Redesigning an antibody Fv against the arginine-rich face of a bacterial HNH endonuclease

The site on this HNH endonuclease poses a problem of charge. One helix offers R7, R8, R11 and R12 with W10 among them, and R16, R82 and K85 lie nearby. Each arginine carries a positive charge that is costly to bury without a partner, yet its long side chain also offers a surface to pack against. Greasy patches at A3, V46 and P47 break up the charge, and the acids E2, D14 and E18 mean that negative charge is not welcome everywhere. HNH enzymes cut DNA.

Target, HNH endonuclease: MEAALQRRVWRRADGRCEYCHLPQAGSQAAFEIDHIVARHHHGRTVPGNLALSCAVCNGYKGPNLTGRDPRSGKITPLFHPRRHKWSYHFRYEGGTRIGRTVIGRTTVGVLRINHP

The binder is an antibody Fv with a heavy chain (HC) and a light chain (LC), each numbered sequentially. In the starting model, aromatic residues of CDR-H1 and CDR-H2 cover W10 and R7, acids in CDR-H3 and CDR-L3 pair with arginines, and a run of aspartates in CDR-L1 faces R44, V46, P47 and G48.

Starting binder: VH: QVQLLESGGKLVKPGGSLRLSCAASGFTTPGLFMIWIRQAPGKGLEWISYIFVYQDLTIYADSLMGRFTISRDNAKNSLYLQMNSLRTEDTAVYYCAREDGKKDDETDEYEYEVHWGQGTLVTVSS VL: DIVMTQSPLSLPVTPGEPASISCRSSQSLVDDDGDTYLEWYLQKPGQSPQLLIYLASKRYSGVPDRFSGSGSGTDFTLKISRVEAEDAGVYYCMQDYADPNTFGGGTKVEIK

Modelled complex:
């Protein structure tokens, strides 16, 4: 990945995981730029398909684009950092991220966002 | 108040070496990227090199790779430029710059932040 | 390397009049998402450069609205709607699309 593109992604993310908002500055593990749609699924290496991710979110997300809503059991899209607004789907309760929507709840569960 | 302060610029003879420093103060984070840019007297701006703060990734202008080395001390929040085999055409003011991201959680609007130091003069002359 | 060509090299301007500065890149600065990675800087006499415009058209924080950027692809323009004495200096375009980042040669704006 070209360094100029990496710089754009890091700058856009404000140095934070774009799924859980954990700052890199507060973390021991290096964050990674991950493909929202995996390259295995023909995801392009372009700003619109890239997100900065902490190790936990990156690991649990893997190639997944959907999960099950814990309330309804329905197959639901995961939060998409380029297409969705974070504050619409999540809120803080202290240090805990709470899913406000079907997408938010599914994403918290699949990515284990509140994992210590 | 945030500040970048370059130091180490002085008169050196061709073939000599010099290390420049850039100290960051007043910032609450180490930043995302730090950069060296230079400007020869009466000339335009020339990008030299940058380093990712969290990735230890360095990129150089092709014409300067091999003579100059960028480095960073994460504990001191300081940037360095080691310059070797100096030539008269390396005479310039050397600027340090720092790029940060800024994003509003409410609006999702991205706001680009960049800070420049005041520069330090390197003169290469016999 | 992406070559950035500015014109004019020097631009004398009467206070209160508009000014227009052109920049051309040797290749497109537009990525696959449609963003244009072009920046404008002003270097006032005796000062370090300051950012005016990023992403071709977005004003940097604290920059007066008399400054505007436009263009896409390879042709870009910085406009100052009413030049003030404090606008004197050298204006640079810079591409942030590819490594190495490259600057235009500069346009010196002088107040007459």
């Amino acid at each position: 990945m070209e360094a100029a593109l990496q710089r754009r992604v890091w700058r856009r993310a404000d140095g934070r995981c774009e799924y859980c908002h954990l700052p890199q500055a507060g973390s021991q593990a290096a964050f990674e730029i991950d493909h929202i749609v995996a390259r295995h699924h023909h995801g392009r290496t372009v700003p619109g398909n890239l997100a900065l991710s902490c190790a936990v979110c990156n690991g649990y997300k893997g190639p997944n684009l959907t999960g099950r809503d814990p309330r309804s059991g329905k197959i639901t899209p995961l939060f998409h950092p380029r297409r969705h607004k974070w504050s619409y789907h999540f809120r803080y309760e202290g240090g805990t991220r709470i899913g406000r929507t079907v997408i938010g709840r599914t994403t918290v569960g699949v990515l284990r966002i509140n994992h210590p | 108040q945030v500040q970048l302060l370059e130091s180490g610029g002085k008169l050196v003879k061709p073939g000599g070496s010099l290390r420049l420093s850039c100290a960051a103060s007043g910032f609450t984070t180490p930043g995302l990227f730090m950069i060296w840019i230079r400007q020869a007297p009466g000339k335009g701006l020339e990008w030299i090199s940058y380093i990712f703060v969290y990735q230890d990734l360095t990129i150089y202008a092709d014409s300067l790779m091999g003579r100059f080395t960028i480095s960073r001390d994460n504990a001191k929040n300081s940037l360095y430029l080691q310059m070797n085999s100096l030539r008269t055409e390396d005479t310039a003011v050397y600027y340090c710059a720092r790029e940060d991201g800024k994003k509003d959680d409410e609006t999702d609007e991205y706001e680009y932040e960049v800070h420049w130091g005041q520069g330090t003069l390197v003169t290469v002359s016999s | 390397d992406i070559v950035m060509t500015q014109s004019p090299l020097s631009l004398p301007v009467t206070p209160g009049e508009p000014a227009s500065i052109s920049c051309r890149s040797s290749q497109s600065l537009v990525d696959d998402d449609g963003d244009t990675y072009l920046e404008w800087y002003l270097q006032k006499p005796g000062q370090s450069p300051q950012l005016l415009i990023y992403l071709a058209s977005k004003r940097y924080s604290g920059v007066p609205d008399r400054f505007s950027g436009s263009g896409s692809g390879t042709d870009f323009t910085l406009k100052i709607s009413r030049v003030e004495a404090e606008d004197a200096g050298v204006y640079y375009c810079m591409q942030d699309y590819a490594d190495p980042n490259t600057f235009g040669g500069g346009t010196k704006v002088e107040i007459k």

The structures and the changes in affinity described here are all computed; none has been measured. Each mutant is compared with the baseline, the best design up to that point.

The first mutant carries two swaps in CDR-L3 of LC, Y97F and N101S. Y97 makes a hydrogen bond from its backbone to the target's R8, and N101 only brushes R7. The pair is expected to reduce affinity by a large margin, so the baseline stands. The model gives no trustworthy placement of either new residue. Y97F removes just a hydroxyl and N101S shortens a polar side chain, and the contacts don't say which matters.

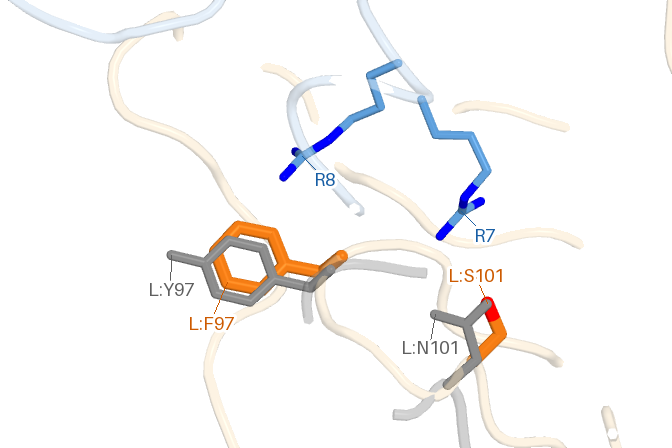
LC Y97F and N101S near target residues R7 and R8, with the old side chains in gray, the new ones in orange and the target in blue. Only one of the repeated predictions is pictured each time, with dashes for its possible hydrogen bonds; a bond that most other predictions lack is treated as absent in the text.

The next mutant combines T107G in CDR-H3 of HC with D32L in CDR-L1 of LC. T107 grazes the target's K85, while D32 forms a salt bridge with R44 and packs against V46. Affinity is expected to drop, and the baseline is kept. L32 still packs on V46 but can't pair with R44, a likely cost. HC D108 gains hydrogen bonds to S87, yet HC F52 loses its packing on Q6 and R7, and HC D105 loses its salt bridge with R16. With two swaps at once, the blame can't be assigned.

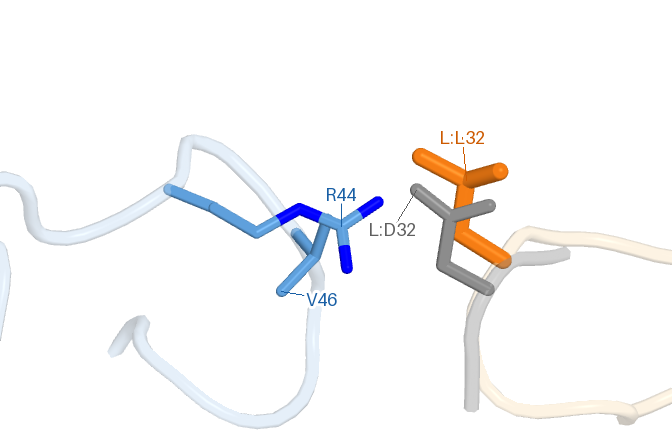
LC D32L near target residues R44 and V46.

D32F in LC then tests the same position alone, again replacing the acid that pairs with R44 and rests on V46. This swap is expected to reduce affinity greatly, and the baseline doesn't change. The modelled pose is too uncertain to read new contacts from it. Phenylalanine is bulky and has no charge to offer R44, which probably counts against it.

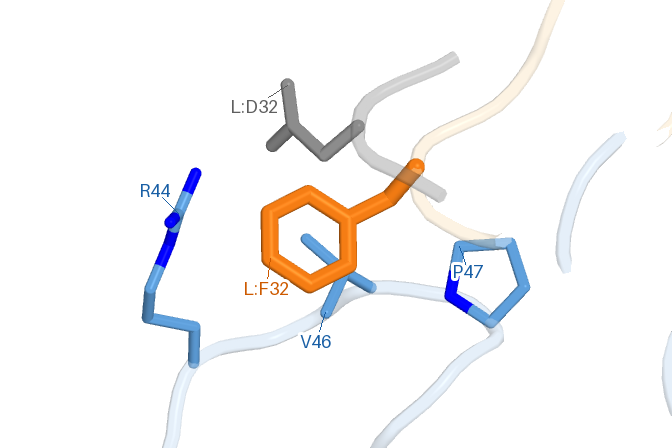
LC D32F near target residues R44, V46 and P47.

Y97F in LC now appears without a partner. The tyrosine it replaces bonds to R8 through its backbone. A large loss of affinity is predicted, and the baseline remains. So this swap is enough by itself to do harm in the model, whatever N101S added earlier. No reliable pose emerges, and the reason is unclear: the swap removes only the hydroxyl, while the recorded bond belongs to the backbone.

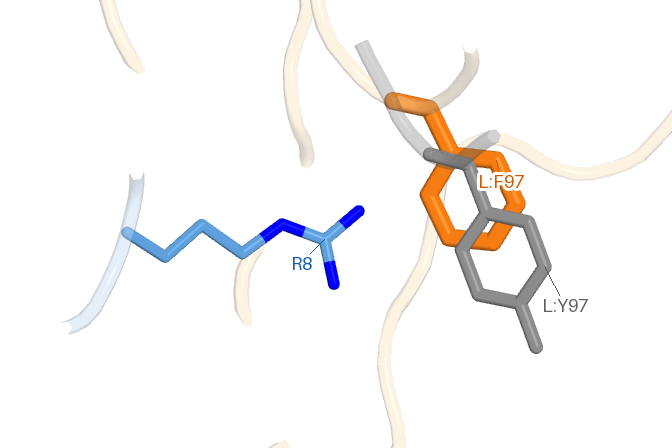
LC Y97F near target residue R8.

D32G in LC takes away the whole side chain that reaches R44 and V46. Affinity is expected to fall far below that of the baseline, which is retained. Once more there is no dependable pose to inspect. Glycine offers neither the negative charge nor any side-chain surface, so the loss of the pairing with R44 is a reasonable suspect.

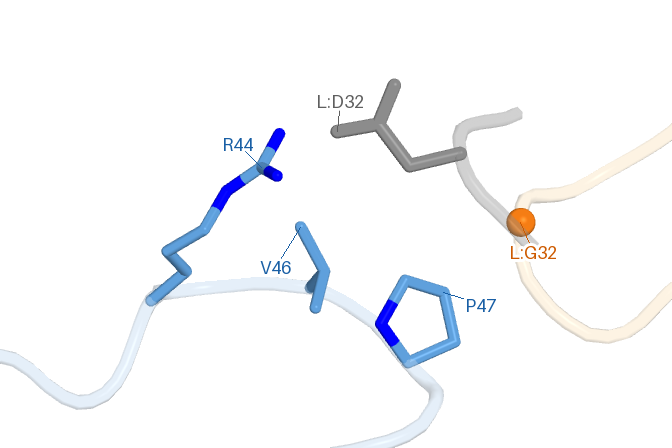
LC D32G near target residues R44, V46 and P47.

In CDR-H3 of HC, G101R puts a long, positively charged side chain where glycine makes only light contact with the target's R11 and D14. The swap is expected to reduce affinity severely, leaving the baseline as it was. The model can't settle on a placement for R101. A likely problem is bulk at a spot that had held no side chain, with R11's like charge close by.

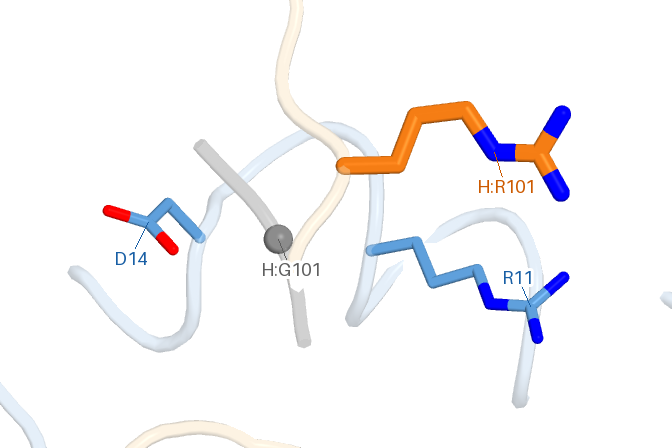
HC G101R near target residues R11 and D14.

Also in CDR-H3, D105K reverses the charge of a residue that forms a salt bridge with the target's R16. This mutant is expected to bind less tightly, and the baseline holds. K105 finds no lasting contact with the target, although HC D108 gains a hydrogen bond to the backbone of S87. A lysine would repel R16 where the aspartate attracted it, which probably explains the loss.

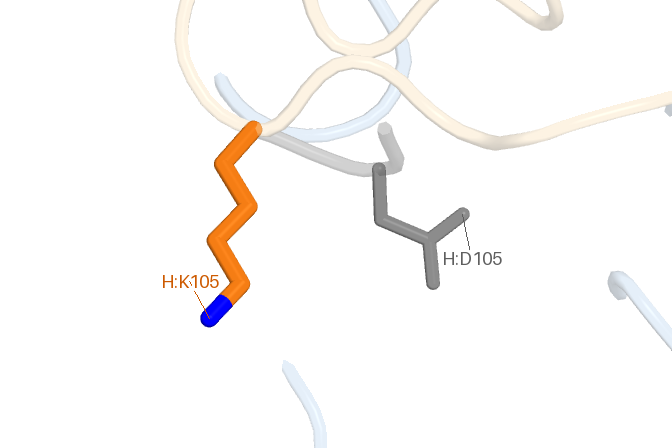
HC D105K, with the old binder laid onto the new pose; no target residue is close enough to be drawn.

Another double mutant joins Q55E in CDR-H2 of HC to Y97F in LC. Q55 packs on the target's W10, and its side chain also bonds to the backbone of F31 within HC; Y97 has its backbone bond to R8. Affinity is expected to be much reduced, so nothing is carried forward. Neither new residue is placed with confidence. Since Y97F alone was predicted to be about as damaging, this mutant says little about Q55E.

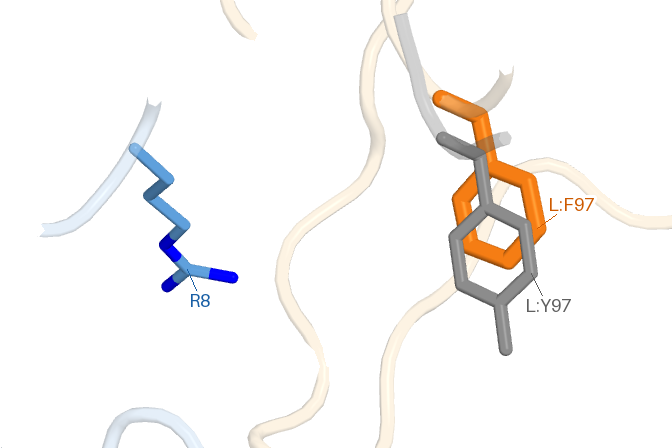
LC Y97F near target residue R8.

K102V, in CDR-H3 of HC, replaces a lysine whose backbone bonds to the target's D14. The swap is expected to reduce affinity, and the baseline stays in place. V102 only skims D14, and the backbone bond is gone. HC D108 picks up a bond to the backbone of S87, but HC D100 now lies close to D14, acid against acid. Losing a positive charge beside D14 is a plausible cause.

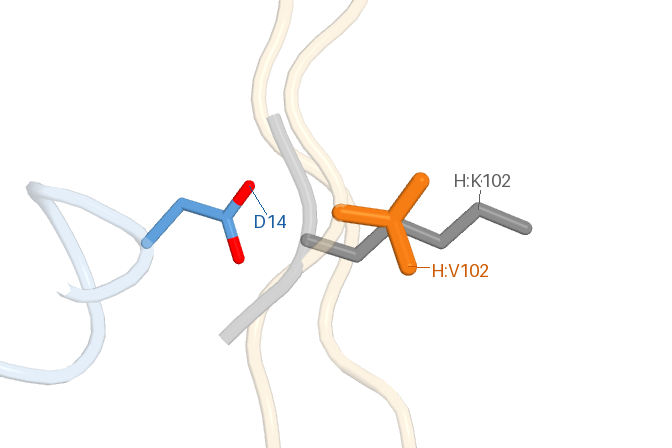
HC K102V near target residue D14.

Next come Y54F in CDR-H2 of HC and A98P in CDR-L3 of LC. Y54 packs on the target's W10, Q24 and A25, and A98 lightly touches A4. Together they are expected to lower affinity, and the baseline is unchanged. F54 keeps all three of its partners and P98 still touches A4. There are even gains: P30 on A25, F33 on R11 and L57 on A3, all from HC. The contacts therefore don't explain the result, and the two swaps can't be separated.

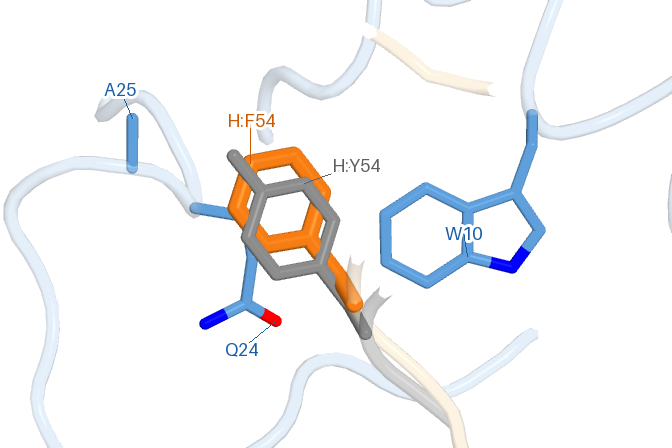
HC Y54F near target residues W10, Q24 and A25.

Two swaps in HC follow, L32F in CDR-H1 and G101H in CDR-H3. L32 packs on the target's W10, while G101 sits lightly against R11 and D14. The prediction is a steep loss of affinity, and the baseline persists. Neither residue has a trustworthy pose. Both swaps add bulk, and G101 has already done badly with a large side chain, but this mutant alone can't divide the blame.

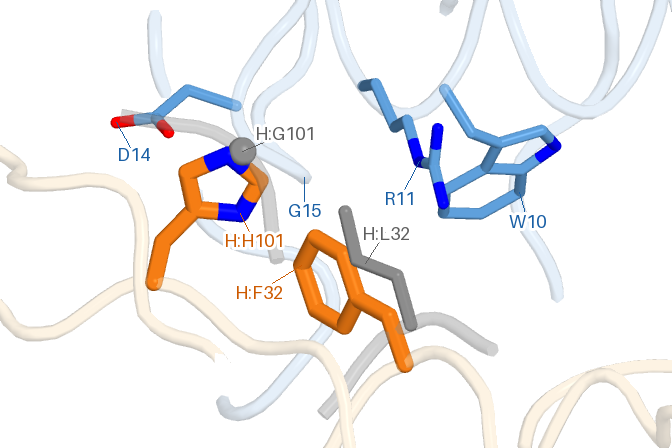
HC L32F and G101H near target residues W10, R11, D14 and G15.

Y110I sits in CDR-H3 of HC. The tyrosine's side chain bonds to the backbone of the target's R11 and packs on R11 and R12. This swap is expected to enhance affinity, and it becomes part of the baseline. I110 packs on R12 alone, while HC Y112 gains a hydrogen bond to R11. Isoleucine is smaller and still greasy, so it may leave room for Y112 to meet R11.

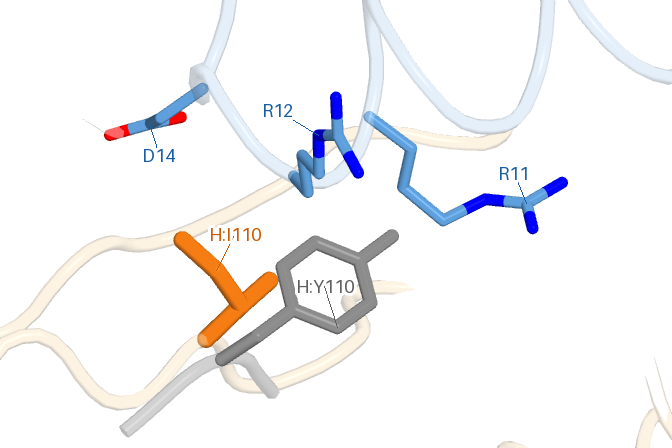
HC Y110I near target residues R11, R12 and D14.

On this new baseline, D33T changes CDR-L1 of LC. Here D33 forms a salt bridge with the target's R12, packs on P47, and bonds through its side chain to the backbone of G48. The mutant is expected to gain affinity, and T33 is carried forward. T33 keeps only the packing on P47. Elsewhere in HC, D105 bonds to Y92, the backbone of E106 bonds to K85, and I110 moves from R12 to D14. One possible reason is that threonine relieves repulsion among three consecutive aspartates.

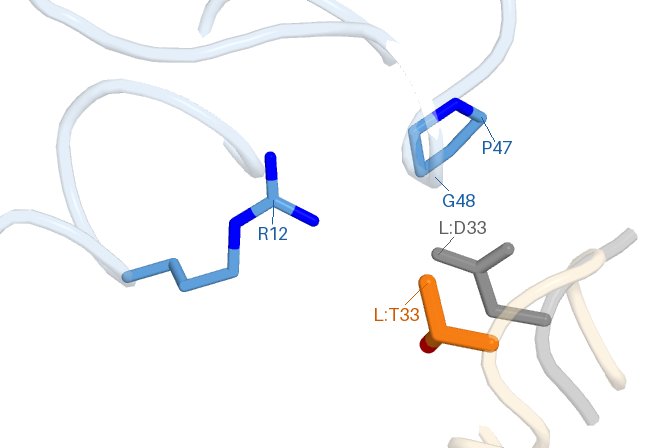
LC D33T near target residues R12, P47 and G48.

D31N, two residues earlier in LC, swaps an aspartate that packs on the target's P47 for its neutral counterpart. Affinity is expected to suffer badly, and the baseline keeps D31. N31 still packs on P47, but bonds fade elsewhere: HC D105 to Y92, the HC E106 backbone to K85, and the salt bridge from LC E39 to R11. HC D108 gains a bond to the backbone of S87. As size barely changes, the lost negative charge near so many arginines is the likely culprit.

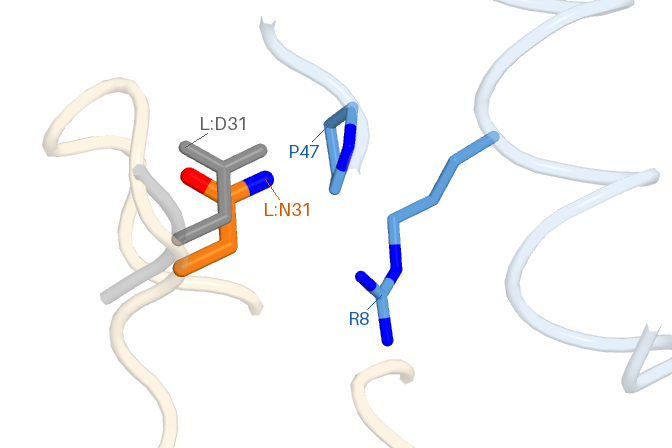
LC D31N near target residues R8 and P47.

Y50S in CDR-H2 of HC is paired with Y37L in CDR-L1 of LC. Y50 packs on the target's R7, and Y37 packs on R8. The combination is expected to improve affinity, and both swaps join the baseline. S50 has no lasting contact, while L37 still packs on R8. HC E99 gains a salt bridge with R7, and LC D35 gains one with R8. In exchange, LC Y97 loses its contacts with R8, and the HC E106 backbone loses its bond to K85. The new charge pairs may outweigh those losses, though neither swap can claim the credit.

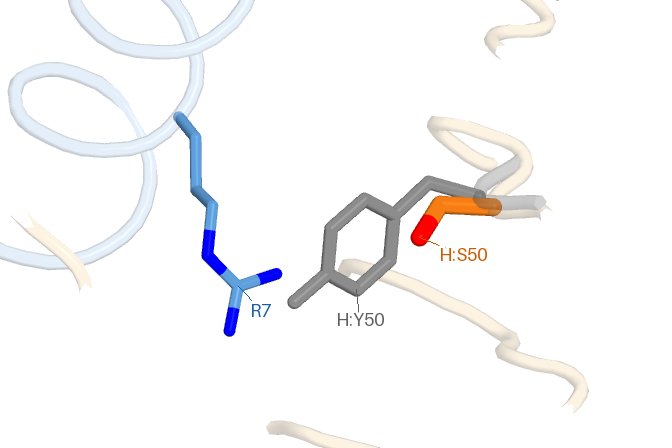
HC Y50S near target residue R7.

G101H in HC is now tried alone on this baseline, where the glycine barely meets the target's D14. Affinity is expected to decline sharply, and the baseline is left intact. H101 packs on R11 and D14, and HC F52 and L57 gain packing on W10 and Q6. But HC E99 loses its salt bridge with R7 and its packing on R11, and F52 leaves A3. The added bulk probably disturbs the neighboring acid's pairing, which costs more than the new contacts return.

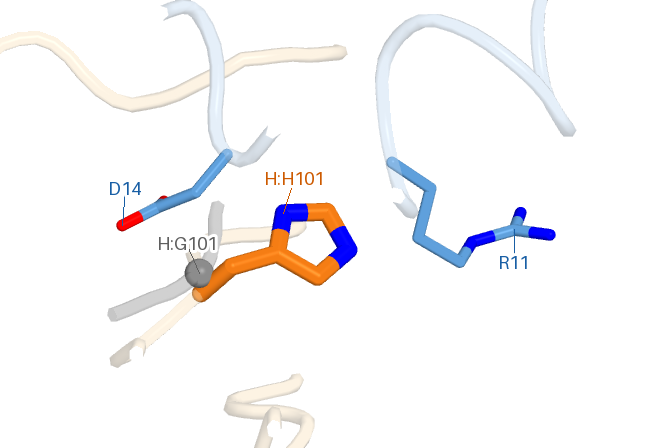
HC G101H near target residues R11 and D14.

The best design is therefore the baseline with Y110I and Y50S in HC and D33T and Y37L in LC. Its affinity is expected to be far above that of the starting binder, and its interface is modelled with confidence.

Final binder: VH: QVQLLESGGKLVKPGGSLRLSCAASGFTTPGLFMIWIRQAPGKGLEWISSIFVYQDLTIYADSLMGRFTISRDNAKNSLYLQMNSLRTEDTAVYYCAREDGKKDDETDEIEYEVHWGQGTLVTVSS VL: DIVMTQSPLSLPVTPGEPASISCRSSQSLVDDTGDTLLEWYLQKPGQSPQLLIYLASKRYSGVPDRFSGSGSGTDFTLKISRVEAEDAGVYYCMQDYADPNTFGGGTKVEIK

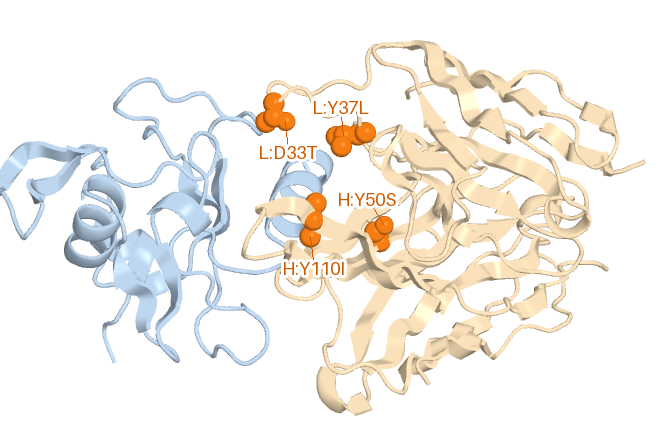
The whole final complex, with the target in pale blue, the binder in pale orange and the side chains that differ from the start shown as orange spheres.

What the predictions favor is acid placed opposite arginine, with greasy packing between the charges. In the final model, HC E99 pairs with R7 and R11, HC D105 with R16, and in LC, D31 and D35 pair with R8, E39 with R11, and D96 with R7 and R11. Of these, D105 and D31 were tested directly: reversing the charge of the first or neutralizing the second is expected to hurt. LC D32 also looks worth keeping as an acid. Phenylalanine and glycine each fail there alone, and leucine fares poorly alongside T107G, although in the final model D32 touches V46, P47 and the backbone of G48 rather than R44.

More acid is not always better, since LC position 33 is predicted to work better as threonine than as aspartate. Near D14, a positive residue suits the site: K102 in HC is better left as lysine than made valine, and K103 bonds there through its backbone while pairing with E18.

For packing, HC L32, F33, F52 and Y54 cover W10 and its neighbors, and isoleucine is favored over tyrosine at HC 110. Serine at HC 50 and leucine at LC 37 are favored only as a pair. HC 101 should stay glycine, because arginine and histidine are each predicted to be very harmful there. LC Y97 should keep its hydroxyl, for reasons the contacts don't reveal, and that swap was not retested once Y97 had lost its hold on R8. The main things to avoid are bulk at HC 101, positive charge facing R16, and the loss of the aspartates at LC 31 and 32.